# Editing a nanobody against RecQ-mediated genome instability protein 2

A phenylalanine sits just ahead of the two glutamates that end this sequence from the flowering-plant RecQ-mediated genome instability protein 2, offering a binder an aromatic ring beside negative charge. Every structure and outcome here comes from computation, and none from measurement.

Target: MDYKLAALKLMSGQLKDVSTSKSGMTFGGILFQRAWIQGTLVAQTEQGRFYVDDGTGIVELQLSNEHLLRNWKIGMYVMTIGLLFMRTGEPPLIRVHKMVDLSGSPDREAMWYLEVIEAYKMFYDFSFEE

Starting nanobody: QVQLVETGGGLVQAGGSLRLSCAASGNIFSIDRMGWFRQAPGKQRELVAAINIILLAAYADSVKGRFTISRDNTKGSVYLQMNSLKPEDTAVYYCAAKVLLRDGRTTNYWGRGTQVTVSS

Predicted complex (target, then binder):
Amino acid sequence: MDYKLAALKLMSGQLKDVSTSKSGMTFGGILFQRAWIQGTLVAQTEQGRFYVDDGTGIVELQLSNEHLLRNWKIGMYVMTIGLLFMRTGEPPLIRVHKMVDLSGSPDREAMWYLEVIEAYKMFYDFSFEE
Amino acid sequence: QVQLVETGGGLVQAGGSLRLSCAASGNIFSIDRMGWFRQAPGKQRELVAAINIILLAAYADSVKGRFTISRDNTKGSVYLQMNSLKPEDTAVYYCAAKVLLRDGRTTNYWGRGTQVTVSS
């Protein structure tokens, strides 16, 4: 697995604009593999996977055995970075590489929206228009 | 000021490959993004691929899966690996760099271009 491509900071609602093909996934022409999503854990499946909700959409999280050793609970606000898989008829799935409990930093949700906007302006605009 | 010099163009048969290189000199640490544009006879110049300082890359739909852009920030160079070339890829290819000025404005620098010709 090549992790050299930076994860894209996205709101879950933007994932509907991801294009998938045999040559890879793109967002606005940008080739990527991993997404950086922050949101609240709102449900756990019978298989033990979590759903995360950032107010714009739902993403399912697949946790590794290492991450499962931590005590994740419904209601935590989390940062998650991992491999994105778009699925027909199901929420997008993230195979988690990194997950952090941000519940102790209550203004991080408001800052996240600004960070996504800033990331777009700084790094996701590939125009050469002046 | 930034100066850009392209190399690697030439004549190749359909299905072949070429690797374009672009060397930047001058104030290379002010470069925000670099890219490759192409212009075929009678057509407007179009963006082929672009890459930013954190190595995210974007591609035109017509080249996805066939072309790969890469960048070496320490050398100020950008590369375009072109595989599975088609006659439709025939064009003059231009290197471009967008530079962020200290006042927050941007400006573009362009190379002279290198000819790529793909024969049937």

Numbering is sequential along each chain, not by an antibody scheme. The binder's CDR2 lies against target residues G29–L31 and F123–F126, while its CDR3 and framework surround that phenylalanine, F128.

## Round 1: R33Q/A96P/K98I

R33 in CDR1 forms a salt bridge with target D125. Together with A96 and K98 in CDR3, it also touches target F128. These edits are a large predicted loss for binding. No reliable pose emerges, perhaps because two positive charges disappear beside an acidic tail while proline constrains the backbone.

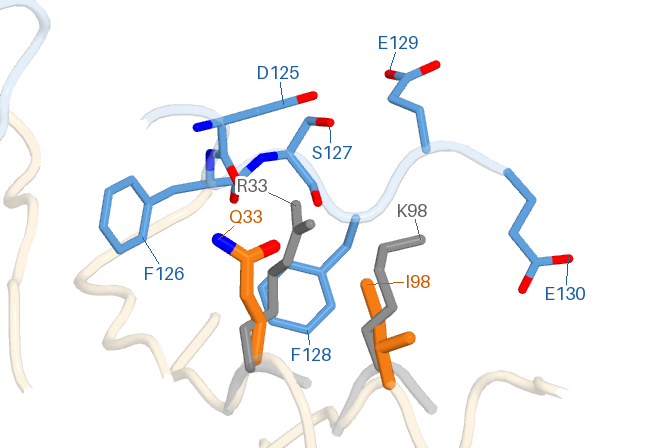
R33Q/K98I overlaid on the earlier pose near D125–E130, with old side chains gray, new ones orange and target residues blue. In every panel, a dashed line is a polar contact in that particular model; the text goes by what most predictions agree on, which may be fewer bonds.

## Round 2: D103S/R105G/N108S

In CDR3, D103 and R105 make no lasting contact, while N108 hydrogen-bonds to target F128 and E130. With these edits, the modelled interaction is reinforced, and the variant becomes the running best. S108 hydrogen-bonds to target E129, and framework R45 gains a salt bridge with target E130. The shorter side chain may seat the tail better, though three edits share the result.

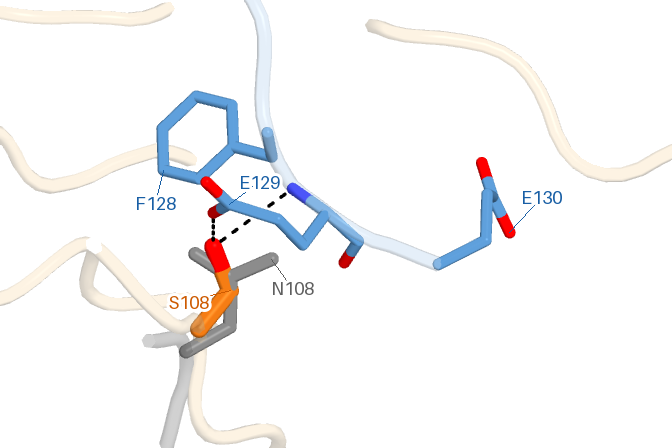
N108S beside target F128, E129 and E130.

## Round 3: I53R

I53 in CDR2 has no persistent target contact. In silico, the variant's affinity is on par with the running best, and the edit is dropped. Arginine finds no partner either, which probably explains the indifference.

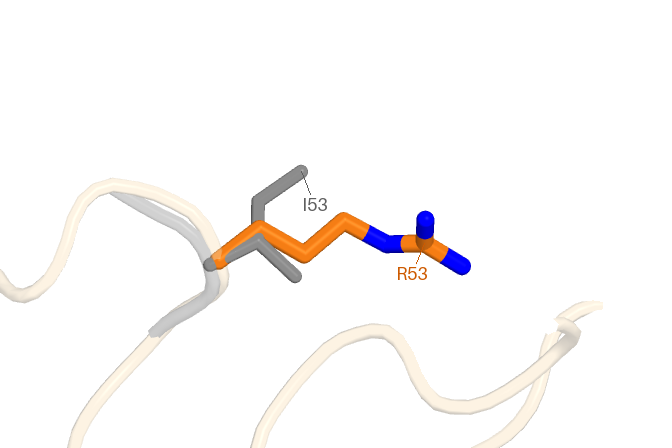
I53R, with no target residue near enough to draw.

## Round 4: I54V/L56T/S108E

In CDR2, I54 rests on target F123, and L56 on target L8, I30 and Y124. S108 bonds to target E129. This variant is predicted to lose much of its affinity, and its placement is uncertain. Threonine may underfill a hydrophobic patch, and glutamate may repel the acidic tail.

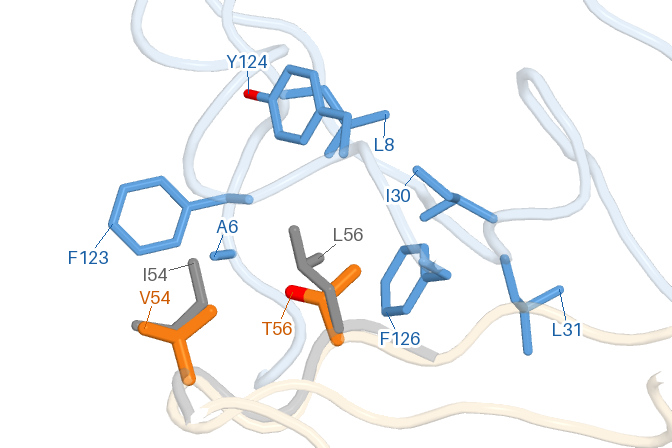
L56T/I54V overlaid on the earlier pose near target L8, I30, F123 and Y124.

## Round 5: S108A

This edit removes only the hydroxyl of S108, which bonds to target E129. It is a predicted loss for binding. Alanine merely grazes target F128 and E130, and the R45 salt bridge disappears, suggesting that the hydroxyl helps position the whole tail.

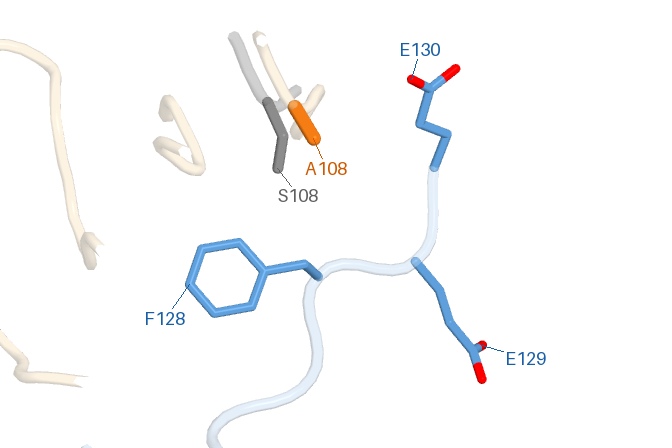
S108A beside target F128, E129 and E130.

## Round 6: I54R/Y59F/S108G

I54 touches target F123, and S108 holds target E129. Y59 in CDR2 pairs with the backbone of target G29 and leans on target L31. With these edits, the modelled interaction is severely undermined. R54 still reaches F123, and F59 keeps the backbone bond but loses L31. G108 makes no lasting contact, so the missing serine hydroxyl plausibly contributes.

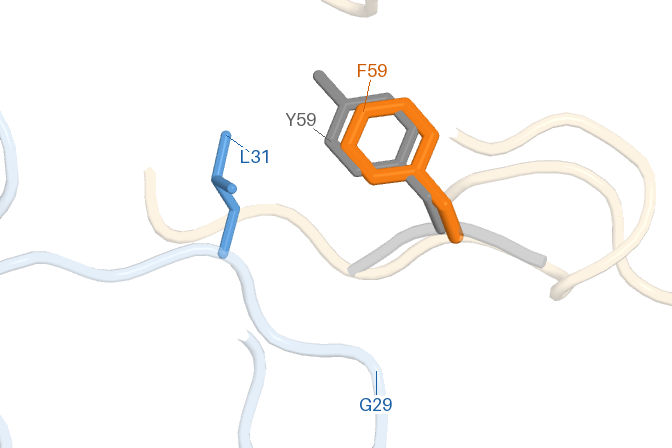
Y59F beside target G29 and L31.

## Round 7: I54V/K98R/S108N

I54 contacts target F123, K98 bonds to target S127 and E129, and S108 also binds E129. In silico, affinity declines relative to the running best. V54 retains F123, but R98 keeps only its contact with target F128, and N108 bonds to the backbone of target F128 and E130. Releasing E129 is a likely cost.

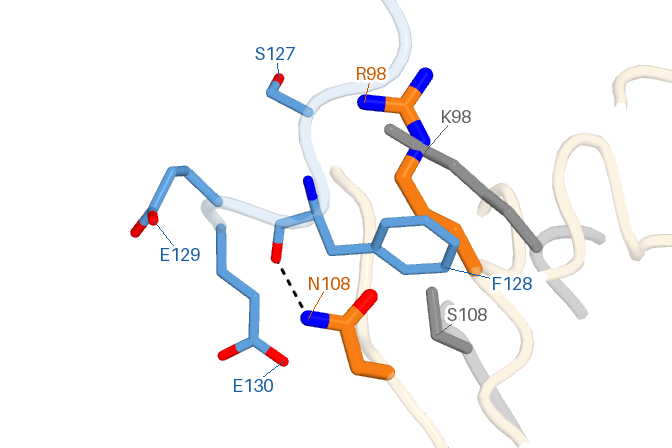
K98R/S108N beside target S127–E130.

## Round 8: K98R/G105R/S108N

K98 and S108 both hold target E129, while G105 has no regular partner. The variant is predicted to lose affinity. R105 stays unengaged, and R98 and N108 again let go of E129. The recurrence implicates the shared pair of edits without separating them.

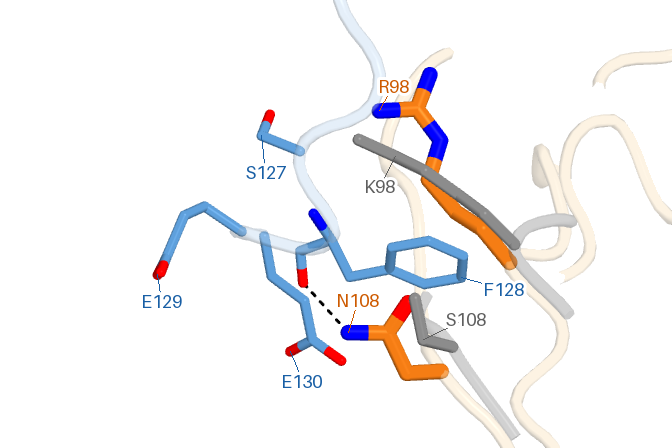
K98R/S108N near target S127, F128, E129 and E130.

## Round 9: L55R

L55 in CDR2 makes no sustained target contact. The edit leaves predicted binding about unchanged and is not kept. Arginine is equally unengaged, so this position probably faces solvent.

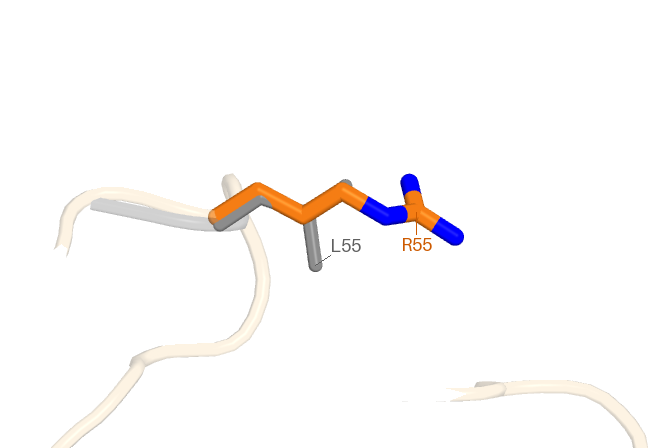
L55R, with no target residue within drawing range.

## Round 10: L55G/A58Y/L100R

A58 in CDR2 touches target I30 and F126, while L55 and CDR3's L100 lack stable contacts. With these edits, the modelled interaction is reinforced, giving a new running best. Y58 covers target G28, G29 and F126, whereas G55 and R100 remain unengaged. Glycines leave their backbone exposed, so a flat ring plausibly suits this surface, although A58Y is not tested alone.

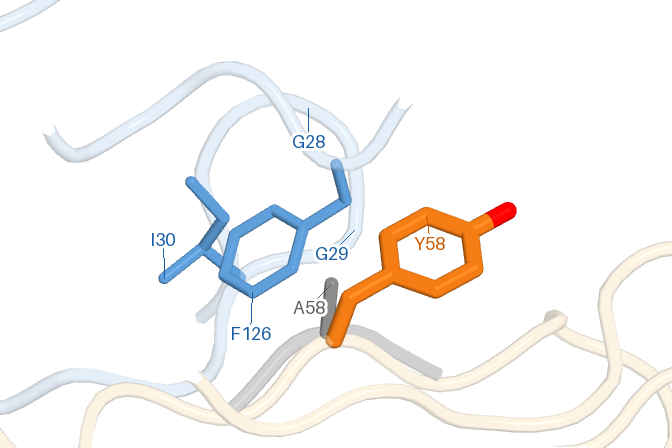
A58Y beside target G28, G29, I30 and F126.

## Round 11: Y58G

Y58 spans target G28, G29 and F126. In silico, affinity falls far below the running best. Glycine hardly reaches the target, and neighboring A57 loses its backbone bond to target L31. Lost packing and added flexibility probably both loosen CDR2.

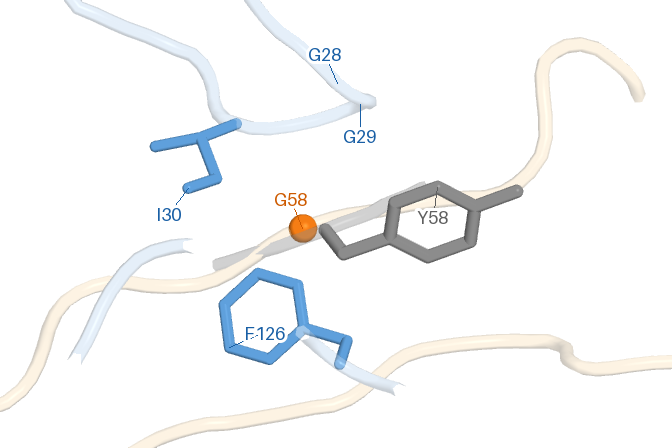
Y58G beside target G28, G29, I30 and F126.

## Round 12: G55L/Y58A/S108N

G55 has no lasting contact, Y58 covers the target's glycine pair, and S108 bonds to target E129. The variant, which restores three starting residues, is predicted to lose affinity. L55 remains unengaged, A58 touches only target I30 and F126, and N108 trades E129 for target F128. Either of the last two changes could account for the decline.

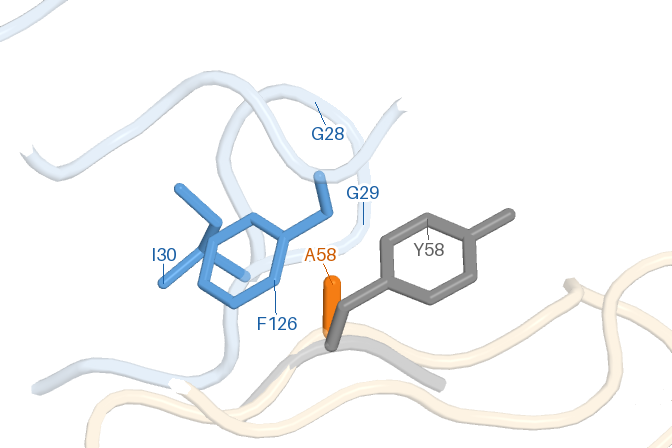
Y58A beside target G28, G29, I30 and F126.

## Round 13: G55L/L56R/Y58A

G55 is unengaged, L56 nestles among target A6, L8, I30 and Y124, and Y58 covers target G28, G29 and F126. These edits are a large predicted loss for binding. R56 bonds to the backbone of target A6 and L31 but leaves Y124, A58 gives up G28, and the A57 backbone bond disappears. Placing a charge in a hydrophobic patch probably adds to the cost of removing the ring.

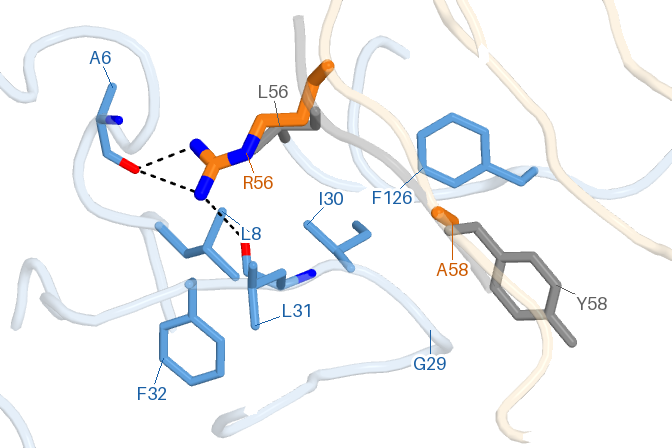
L56R/Y58A near target A6, L8, G29, I30, L31 and F126.

## Round 14: I53R

In the running best, I53 just brushes target F123. With this edit, the modelled interaction is reinforced, and the variant becomes the running best. R53 lies against F123, and the bonds from R33 to target D125 and from K98 to target S127, lost in round 10, return. The same edit was neutral in round 3, so the round 10 changes may have brought F123 within arginine's reach.

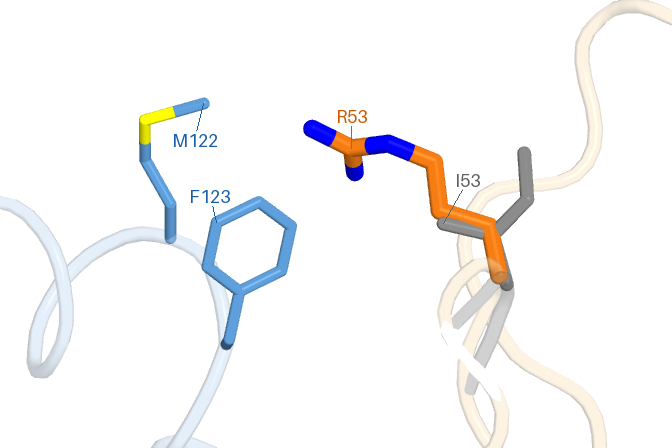
I53R beside target M122 and F123.

## Round 15: A50I/Y58L/S108G

A50 in CDR2 touches target F126 and F128, Y58 covers the target's glycine pair, and S108 holds target E129. In silico, affinity drops steeply relative to the running best. With no dependable pose, the causes are conjectural: isoleucine may crowd the phenylalanines while both the ring and the hydroxyl are lost.

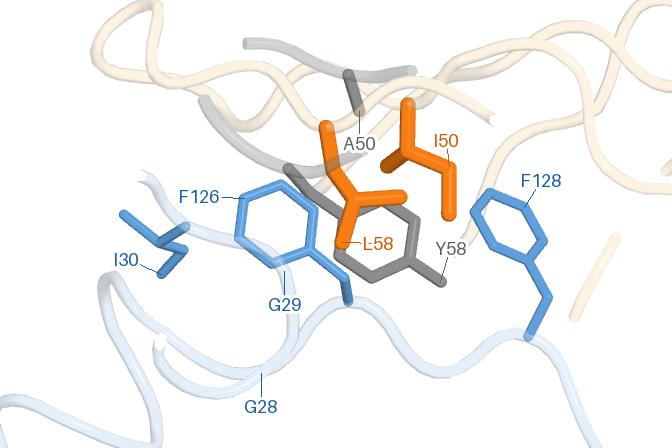
Y58L/A50I overlaid on the earlier pose near target G28, G29, F126 and F128.

## Round 16: G55D/K98Q/T106H

G55 grazes target Y3, K98 bonds to target S127 and forms a salt bridge with target E129, and T106 in CDR3 hydrogen-bonds to E129. The variant is predicted to keep its affinity and is not carried forward. D55 and H106 make only glancing contacts, while Q98 touches target F128 and bonds to the E129 backbone. A positive charge at 98 thus seems dispensable here, though the contacts do not explain why losing several bonds costs so little.

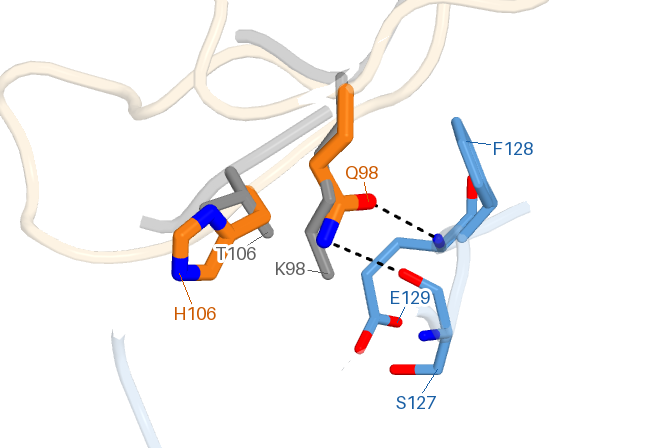
K98Q/T106H beside target S127, F128 and E129.

## The resulting design

The best design overall comes from round 14 and carries I53R/L55G/A58Y/L100R/D103S/R105G/N108S. Its interface is modelled with confidence, and it is predicted to bind far better than the starting nanobody.

Final nanobody: QVQLVETGGGLVQAGGSLRLSCAASGNIFSIDRMGWFRQAPGKQRELVAAINRIGLAYYADSVKGRFTISRDNTKGSVYLQMNSLKPEDTAVYYCAAKVRLRSGGTTSYWGRGTQVTVSS

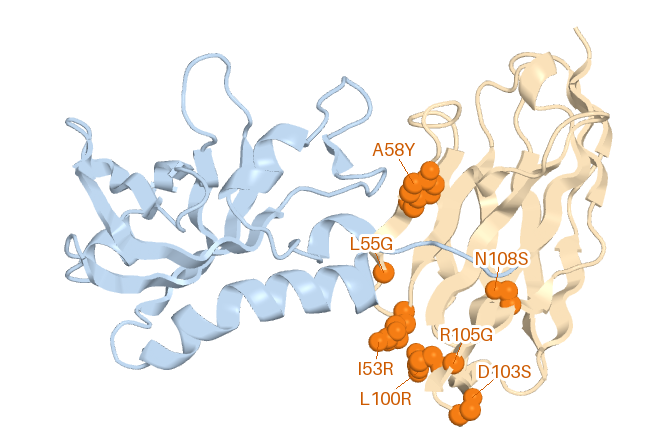
The final complex, with the target pale blue, the binder pale orange and side chains that differ from the start as orange spheres.

## What this target wants

The predictions favor a binder that grips two regions. Along the target's G28–L31 loop, they favor tyrosine at binder position 58, flanked by backbone bonds from A57 and Y59. Nearby, hydrophobic L56 fills the patch formed by target L8, I30 and Y124, while R53 and I54 cover target F123.

At the target's tail, binder R33, F37, A50, A96 and K98 enclose F128, with R33 and A50 also touching F126. The favored partner for target E129 is a small hydroxyl side chain, serine at 108. Position 98 accommodates lysine, or glutamine in the one combination tried, and position 55 appears tolerant.

The clearest edits to avoid, each predicted to weaken binding on its own, are Y58G and S108A. Evidence from combined edits also argues against polar or charged residues at 56, bulk at 50, arginine at 98, asparagine, glycine or glutamate at 108, and making R33Q/A96P/K98I together.